# Side-chain swaps in a minibinder against a Moorella nucleotidase

Target, the Moorella nucleotidase: MRIGVDLCNTVANVNAMLVMKFTRLSLTRYPDPEIPAGFFHTQEGLDLLSKAQPFPWAAGTLRFLASAGHEIIYLTSRPVLAAWLTREWLAVNGFPRGTLMFLPRGYKVLFARYYGIDLIFEDDPLEALRLNDVVSRVFMKTWPYNLGVQGPGIVRFVNWREVLFLVSGRKRAGAGVVHERHDYGARIGARG

Starting minibinder, 63 residues: MNADEAKPEVLERTAQADALGRRLHDGTAKPGDGARLTEVIQEHEQYTALAIEGLAEEIRRNQ

Backbone model:
């Protein structure tokens, strides 16, 4: 499968840094007007991106999916001037290799349709609602600003530890003893 | 220019911005690297717009 992965507040805890910087930020709106326009074009904004911590289990989960034969594609609305720091951040934090696309907000749906994205991880309510019409599943990382988002293909998660279960559709035990087999998405070599 | 033609140009400018950003960060910048990065960002925006237009046109044709 081709798996799309958003960055800010999906794999990188940028909100934790932003709430310390902007004390009026409530995490209830997206985009939030308390964040100055162009903040992520400034050195201070770029430094904040580079220092954000990854969510626990995010890199390990994506490495497992990549090792199972899935293609990882990072789709971000960061400014392209952040390309080096973004690539470095992914590498340092152990994320798998993948194409990195910088797209204006709201346009991930067009690239997902064209590129054939099967699943996508996202936190942005606008992107998730648009993507729901195009991808098989949107895995939404839960934040207050996206609690109102619903759709037939939208599946919420809080912790990346949930994700392998959600991607596999958590197979029920088949007839007999199935403890020795776990369906973590695609079986290695099963597509050959 | 269609989306298939624009996508490689977008990815090339992303790679150029990555390389320039690395040099500017690690102190190995050459004269003109800052100006070149500005140009690369503008080129990336132009090719991204062409890719978006191509995809939108493809969707309209296939409705």
């Amino acid at each position: 499968m081709r798996i799309g992965v958003d960055l800010c507040n999906t794999v990188a805890n940028v909100n934790a840094m932003l709430v310390m910087k902007f004390t009026r930020l409530s995490l209830t709106r997206y985009p939030d007007p308390e964040i100055p326009a162009g903040f992520f074009h400034t050195q201070e904004g770029l430094d904040l991106l580079s220092k954000a911590q990854p969510f626990p289990w995010a890199a390990g989960t994506l490495r497992f999916l990549a090792s199972a034969g899935h293609e990882i594609i990072y789709l971000t609305s960061r400014p392209v001037l952040a390309a080096w720091l973004t690539r470095e951040w992914l590498a340092v934090n152990g994320f798998p290799r993948g194409t990195l696309m910088f797209l204006p907000r709201g346009y991930k749906v067009l690239f997902a349709r064209y590129y054939g994205i099967d699943l996508i991880f996202e936190d942005d309510p606008l992107e998730a609602l648009r993507l729901n019409d195009v991808v098989s599943r949107v895995f939404m990382k839960t934040w207050p600003y996206n609690l109102g988002v619903q759709g037939p293909g939208i599946v919420r998660f809080v912790n990346w530890r949930e994700v392998l279960f959600l991607v596999s559709g958590r197979k029920r035990a088949g007839a007999g003893v199935v403890h020795e087999r776990h369906d973590y998405g695609a079986r290695i070599g099963a597509r050959g | 220019m269609n989306a298939d033609e624009a996508k490689p140009e977008v990815l090339e400018r992303t790679a150029q911005a990555d390389a320039l950003g690395r040099r500017l960060h690690d102190g190995t910048a050459k004269p003109g690297d800052g100006a070149r990065l500005t140009e690369v960002i503008q080129e990336h925006e132009q090719y991204t717009a062409l890719a978006i237009e191509g995809l939108a046109e493809e969707i309209r044709r296939n409705q």

The site on the target centred on a strand carrying Met101, Phe102 and Leu103, followed by Pro104. On one side lay the loop residues Val80 and Leu81 and a helix bearing Trp84, Arg87 and Glu88. On the other, a helix presented Tyr107, Leu110, Phe111, Arg113, Tyr114 and Tyr115. The binder laid two helices across this largely hydrophobic surface.

All structures and changes in binding were computed, and none was measured. Each variant was built on the running best and compared with it. Residues numbered up to 63 below are the binder's, and those from 80 onward are the target's.

## His44 to Trp

Swapping His44 to Trp in the binder's second helix had a strongly negative predicted effect. Histidine had rested against target Val80 and Phe102, whereas the tryptophan variant could not be placed reliably on the target. The double ring was probably too large for that space.

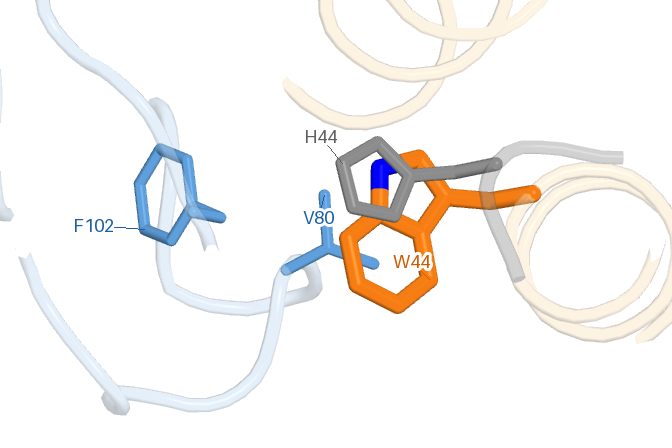
His44 to Trp beside target Val80 and Phe102, with the old side chain gray, the new one orange and target residues blue. Here and below, any dashes link polar atoms that lie close in one sampled model; a bond that most other predictions lack is treated as absent in the text.

## Leu11 to Arg and Ala51 to Gln

The predicted effect of Leu11 to Arg with Ala51 to Gln was sharply negative. Leu11, in the first helix, had contacted target Met101, while Ala51, in the second, had no lasting partner. The variant found no dependable binding position. Putting a charge against methionine may have been costly, although the two swaps were not separated.

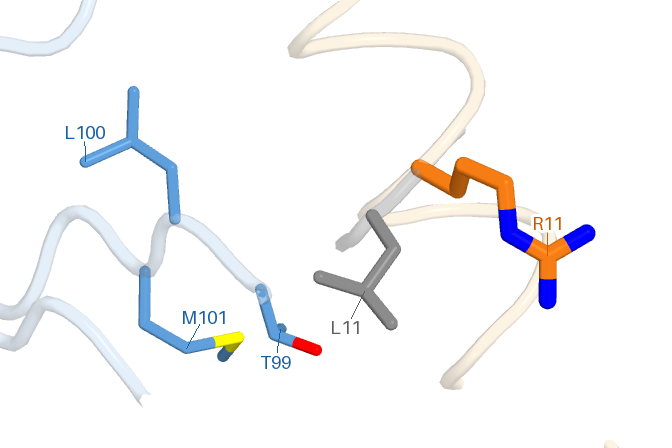
Leu11 to Arg with target Thr99, Leu100 and Met101.

## His44 to Phe and Glu45 to Asp

Together, His44 to Phe and Glu45 to Asp gave a negative predicted effect. Phenylalanine kept histidine's contacts with target Val80 and Phe102, and neither acid at position 45 engaged the target steadily. Binder Thr14 even gained a contact with Val80, so the contacts did not explain the decline. The starting design remained the running best.

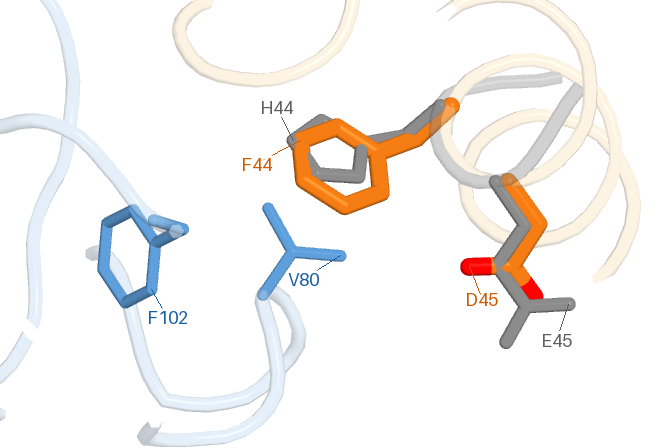
His44 to Phe and Glu45 to Asp near target Val80 and Phe102, with the old binder overlaid on the new pose.

## Glu45 to Asp and Ala56 to Glu

For Glu45 to Asp with Ala56 to Glu, the predicted effect was positive. Position 45 still had no regular partner. Farther along the second helix, Glu56 reached target Leu110, which alanine had not, and binder Leu37 picked up target Leu81. Glutamate's methylene groups can lie against a leucine while its charge stays in water, which may have helped. Both swaps were carried forward, with their separate shares unknown.

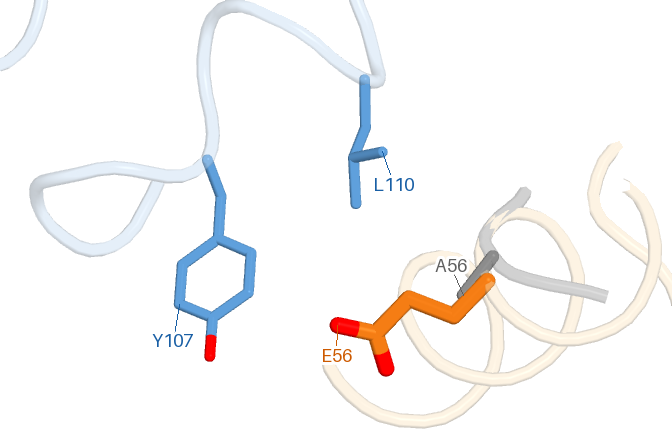
Ala56 to Glu beside target Tyr107 and Leu110.

## Asp26 to Tyr and Thr48 to Met

Changing Asp26 to Tyr and Thr48 to Met had a positive predicted effect. Thr48, in the second helix, had only grazed target Phe102, Leu103 and Pro104, whereas methionine settled against Leu103 and Phe111. Its long, flexible, nonpolar side chain plausibly filled space that threonine could not.

In the first helix, Tyr26 brushed target Glu88, where aspartate had made no lasting contact. Binder Arg22 left Trp84 for a salt bridge with Glu88, another possible contributor, and Leu37 lost Leu81. Both swaps joined the running best.

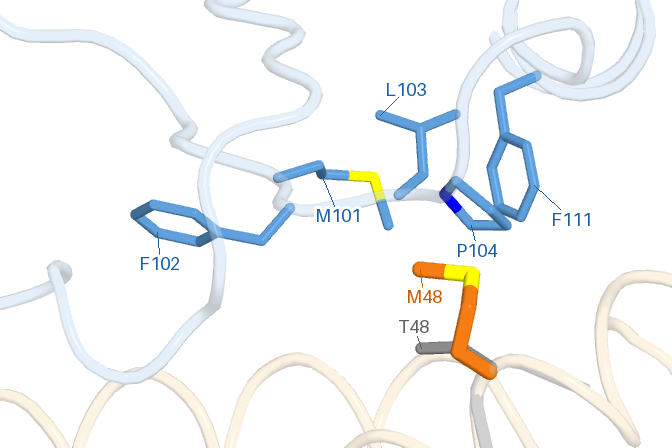
Thr48 to Met among target Met101, Phe102, Leu103, Pro104 and Phe111.

## Ile41 to Val and Ile52 to Thr

A strongly negative predicted effect followed Ile41 to Val with Ile52 to Thr, both in the second helix. Val41 still met target Val80 and Leu81. Thr52 kept Tyr107, Leu110 and Phe111 but lost Pro104, and its hydroxyl may have suited this nonpolar patch poorly.

The first helix's contacts also changed: Leu11 lost target Met101 and Arg22 lost its salt bridge, while Asp18 paired with Arg87 and both Arg22 and Tyr26 met Trp84. Neither swap was kept.

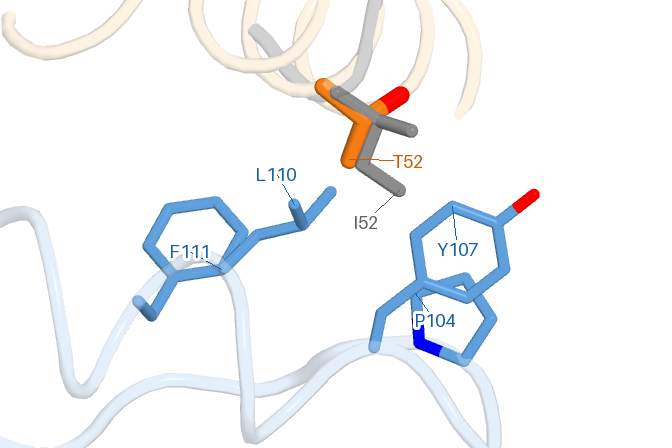
Ile52 to Thr among target Pro104, Tyr107, Leu110 and Phe111.

## Asp4 to Glu and Ile41 to Leu

The predicted effect was negative for Asp4 to Glu with Ile41 to Leu. Early in the first helix, Asp4 had leaned on target Tyr114 and hydrogen-bonded to it. Glutamate hardly touched that ring, and binder Ala3 lost it too. Leu41 retained Val80 and Leu81, so the likelier cause was an extra methylene at position 4 spoiling the hydrogen bond's geometry.

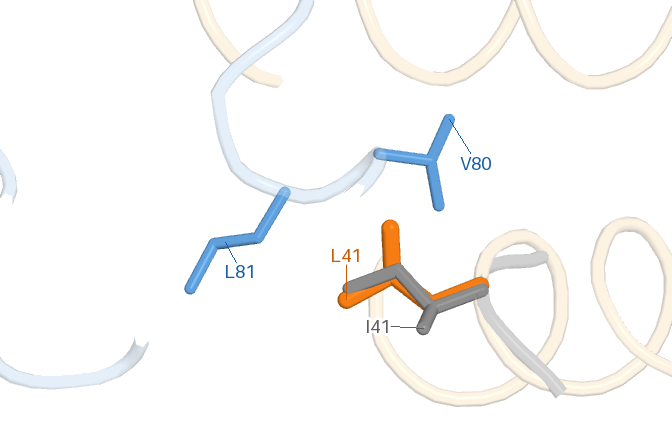
Ile41 to Leu beside target Val80 and Leu81.

## Asp45 to Val

On its own, Asp45 to Val had a large negative predicted effect. Aspartate had only skimmed target Val80, and valine held no steady contact. Binder Lys7 lost Tyr114 and Ile52 lost Phe111, while Leu11 gained Thr99 and Glu58 gained Tyr114. These shifts hardly accounted for so large a drop. Possibly this helical position preferred a polar side chain to a greasy, branched one.

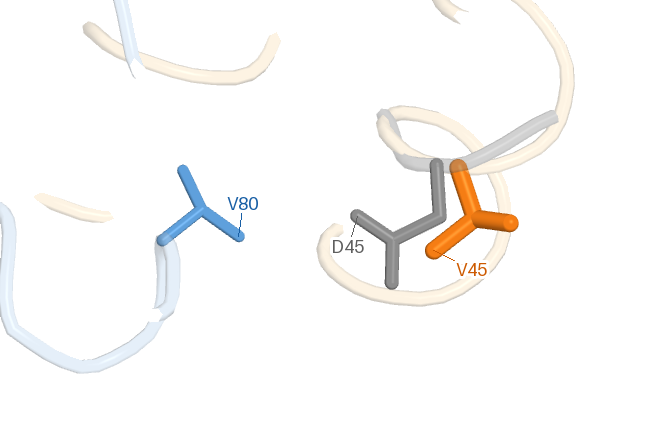
Asp45 to Val near target Val80.

## Asp18 to Ile and Asp45 to Leu

With Asp18 to Ile and Asp45 to Leu, the predicted effect was heavily negative. Asp18, in the first helix, had lain against target Ala83 and Trp84, and Asp45 had sat at the edge of Val80. With both acids made hydrophobic, no trustworthy arrangement of the complex emerged. This agreed with a polar preference at 45, but left the cost at 18 unknown.

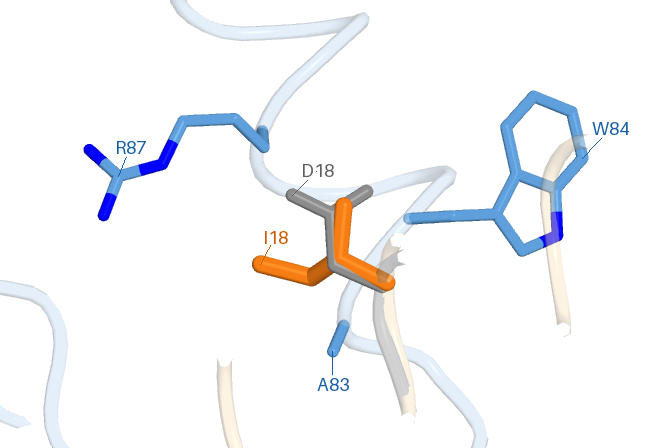
Asp18 to Ile near target Ala83, Trp84 and Arg87, with the variant overlaid on the earlier design's pose.

## His44 to Phe

As a single swap, His44 to Phe produced a negative predicted effect. In the running best, histidine contacted target Val80 and Phe102 and also hydrogen-bonded to the Phe102 backbone. Phenylalanine preserved the packing but had no ring nitrogen to make that bond. Taken with the tryptophan result, this suggested a need for a compact ring with a polar atom.

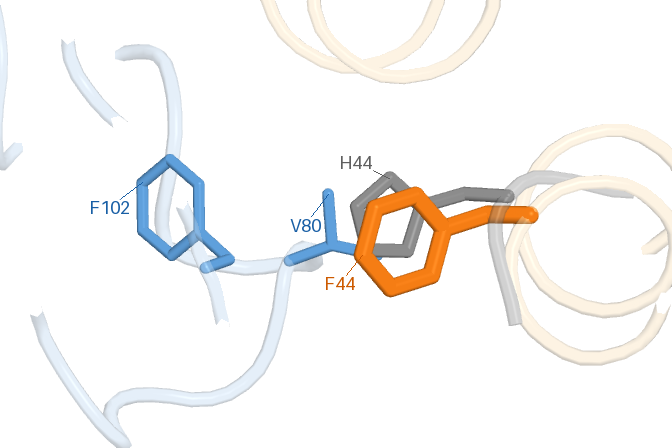
His44 to Phe against target Val80 and Phe102.

## His25 to Arg and Ile59 to Trp

The predicted effect of His25 to Arg with Ile59 to Trp was roughly neutral. Arg25, in the first helix, lay on target Trp84 as histidine had, and binder Tyr26 joined it. Near the end of the second helix, Trp59 kept isoleucine's contact with Arg113 and added Val109, Leu110 and Val134. The wider footprint brought no net gain, and neither swap was retained.

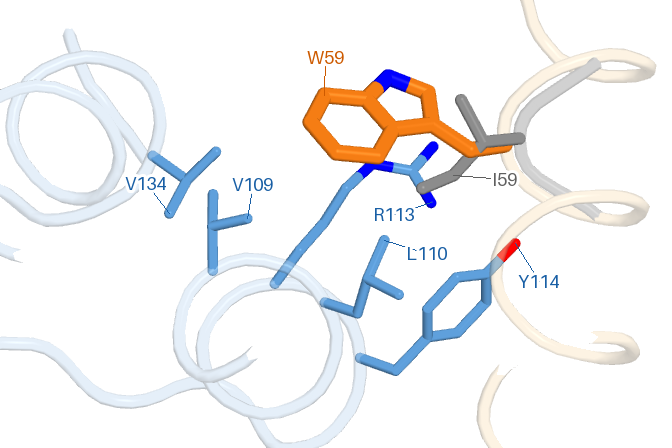
Ile59 to Trp with target Val109, Leu110, Arg113, Tyr114 and Val134.

## Lys7 to Ile

Swapping Lys7 to Ile in the first helix had a positive predicted effect. Lysine had stretched along target Tyr114 and Tyr115, whereas isoleucine sat against Phe111 and Tyr114. Binder Met48 gained Met101 and Ala51 gained Phe111, although Ala3 lost Tyr114. A compact, uncharged side chain probably let both helices close more snugly around Phe111. This variant became the running best.

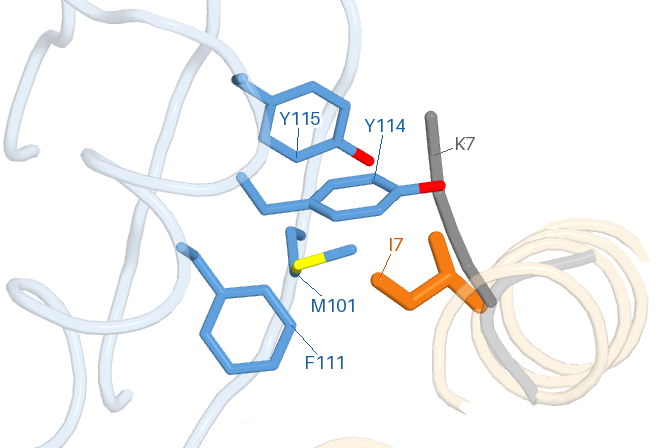
Lys7 to Ile among target Met101, Phe111, Tyr114 and Tyr115.

## Ala51 to Met and Leu55 to Trp

Ala51 to Met with Leu55 to Trp was strongly negative in its predicted effect. Position 51 traded target Phe111 for Met101, and Trp55 added Leu103 to leucine's partners Leu110, Phe111 and Tyr114. Binder Ala3 and Leu37 regained contacts, but Ile7 slid from Phe111 to Tyr115, and His44 lost both its packing and its hydrogen bond with Phe102. The combined bulk may have wedged the second helix out of position.

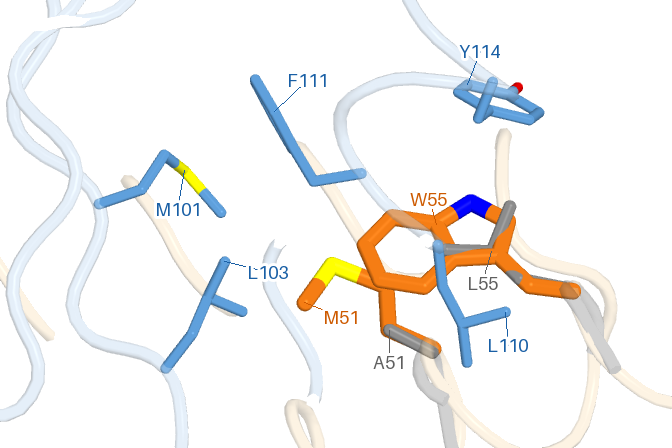
Leu55 to Trp and Ala51 to Met with target Met101, Leu103, Leu110, Phe111 and Tyr114.

## Met48 to Gln and Glu56 to Thr

Pairing Met48 to Gln with Glu56 to Thr gave a negative predicted effect. Gln48 kept target Pro104 and hydrogen-bonded to the Phe102 backbone, but gave up Met101, Leu103 and Phe111. Binder His44 lost its hold on Phe102, so one hydrogen bond merely replaced another. Thr56 scarcely reached Leu110 and Ala51 lost Phe111, while Ala3 gained Tyr114 and Asp18 gained Arg87. Thinner hydrophobic packing at the centre was a likely cause.

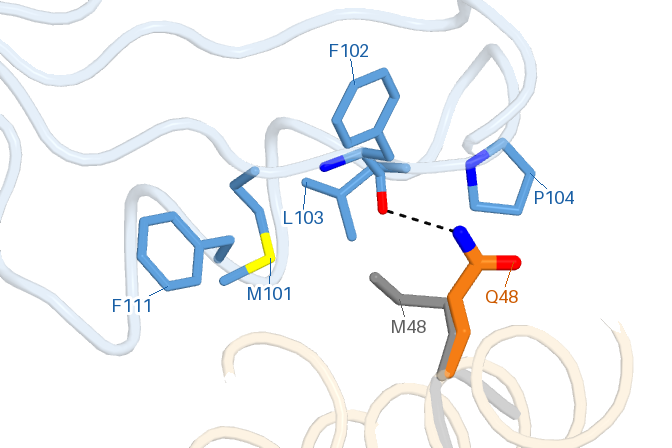
Met48 to Gln among target Met101, Phe102, Leu103, Pro104 and Phe111.

## Glu56 to Arg and Ile59 to Val

Glu56 to Arg with Ile59 to Val left predicted binding essentially unchanged. Arg56 met target Leu110 as glutamate had, suggesting that reach mattered more than charge there. The shorter Val59 loosened its contact with Arg113 and only brushed Leu110, which binder Ile52 no longer touched. The swaps were not carried forward.

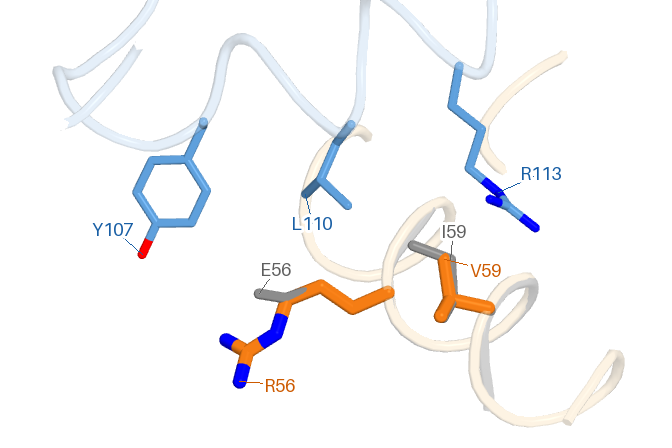
Glu56 to Arg and Ile59 to Val near target Tyr107, Leu110 and Arg113.

## Lys30 to Ser and Ile41 to Leu

For Lys30 to Ser with Ile41 to Leu, the predicted effect was negligible. Position 30, in the binder's loop, had no stable target contact in either form. Leu41 covered target Val80 and Leu81 as isoleucine had. Binder Asp18 gained Arg87, while Thr14 lost Val80 and Ile52 lost Leu110. The running best stood.

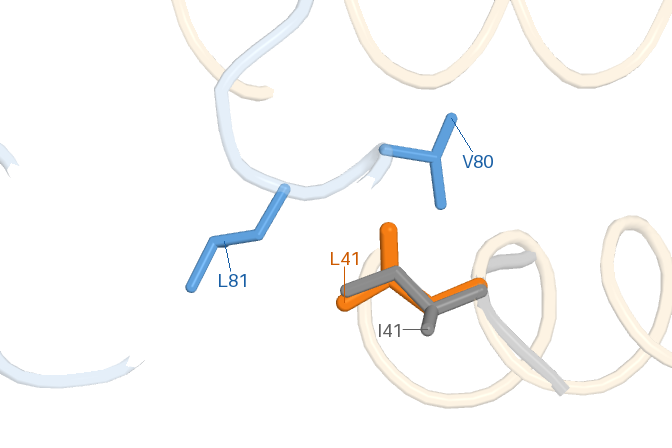
Ile41 to Leu next to target Val80 and Leu81.

## Ile41 to Leu

Alone, Ile41 to Leu had a near-neutral predicted effect and was not kept. Both isomers contacted target Val80 and Leu81, while binder Asp18 again gained Arg87 and Thr14 lost Val80. This tolerance pointed to Asp4 to Glu as the harmful half of the earlier pair, though the running best had since changed at position 7.

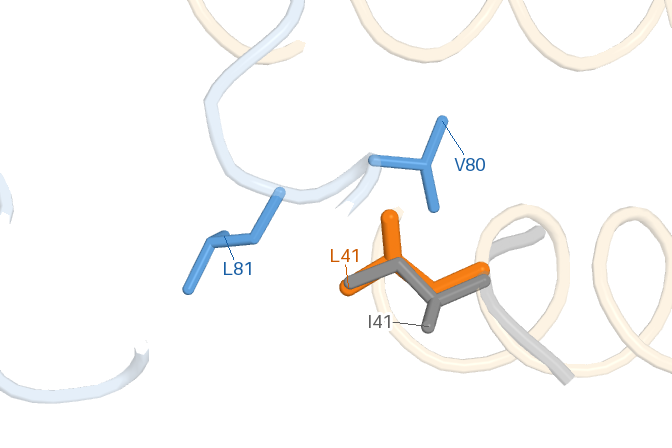
Ile41 to Leu with target Val80 and Leu81.

## The design and the target's preferences

The best design overall: MNADEAIPEVLERTAQADALGRRLHYGTAKPGDGARLTEVIQEHDQYMALAIEGLEEEIRRNQ

It carried Lys7 to Ile, Asp26 to Tyr, Glu45 to Asp, Thr48 to Met and Ala56 to Glu. Relative to the start, their combined predicted effect was strongly positive, and the interface was modelled with confidence.

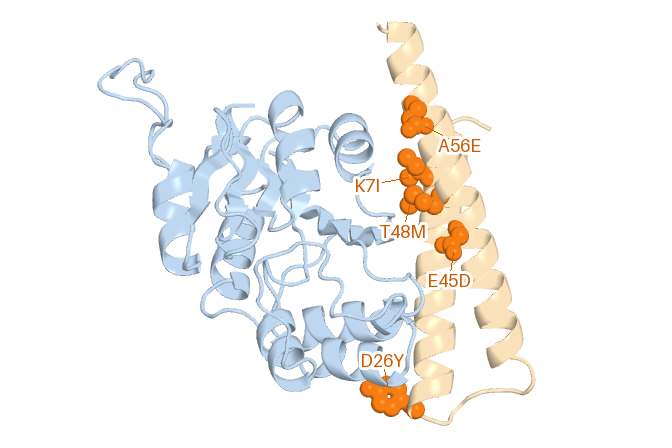
The whole final complex, with the target pale blue, the binder pale orange and side chains that differ from the start as orange spheres.

The predictions favored a closely fitted hydrophobic centre, with binder Ile7, Met48, Ala51, Ile52 and Leu55 around target Phe111, Leu11 on Met101, and isoleucine or leucine at 41 over Val80 and Leu81. They also favored well-placed polar groups, namely His44 at the Phe102 backbone and probably the short Asp4 at Tyr114. Binder Asp18 and His25 flanked target Trp84, and Arg22 paired with Glu88. Position 45 fared best as an acid, 56 accepted a long side chain of either charge, and 25, 30 and 59 appeared tolerant.

Single swaps argued against phenylalanine or tryptophan at 44 and valine at 45. With less certainty, paired swaps argued against polar or charged side chains at 11, 48 and 52, and against added bulk at 51 and 55.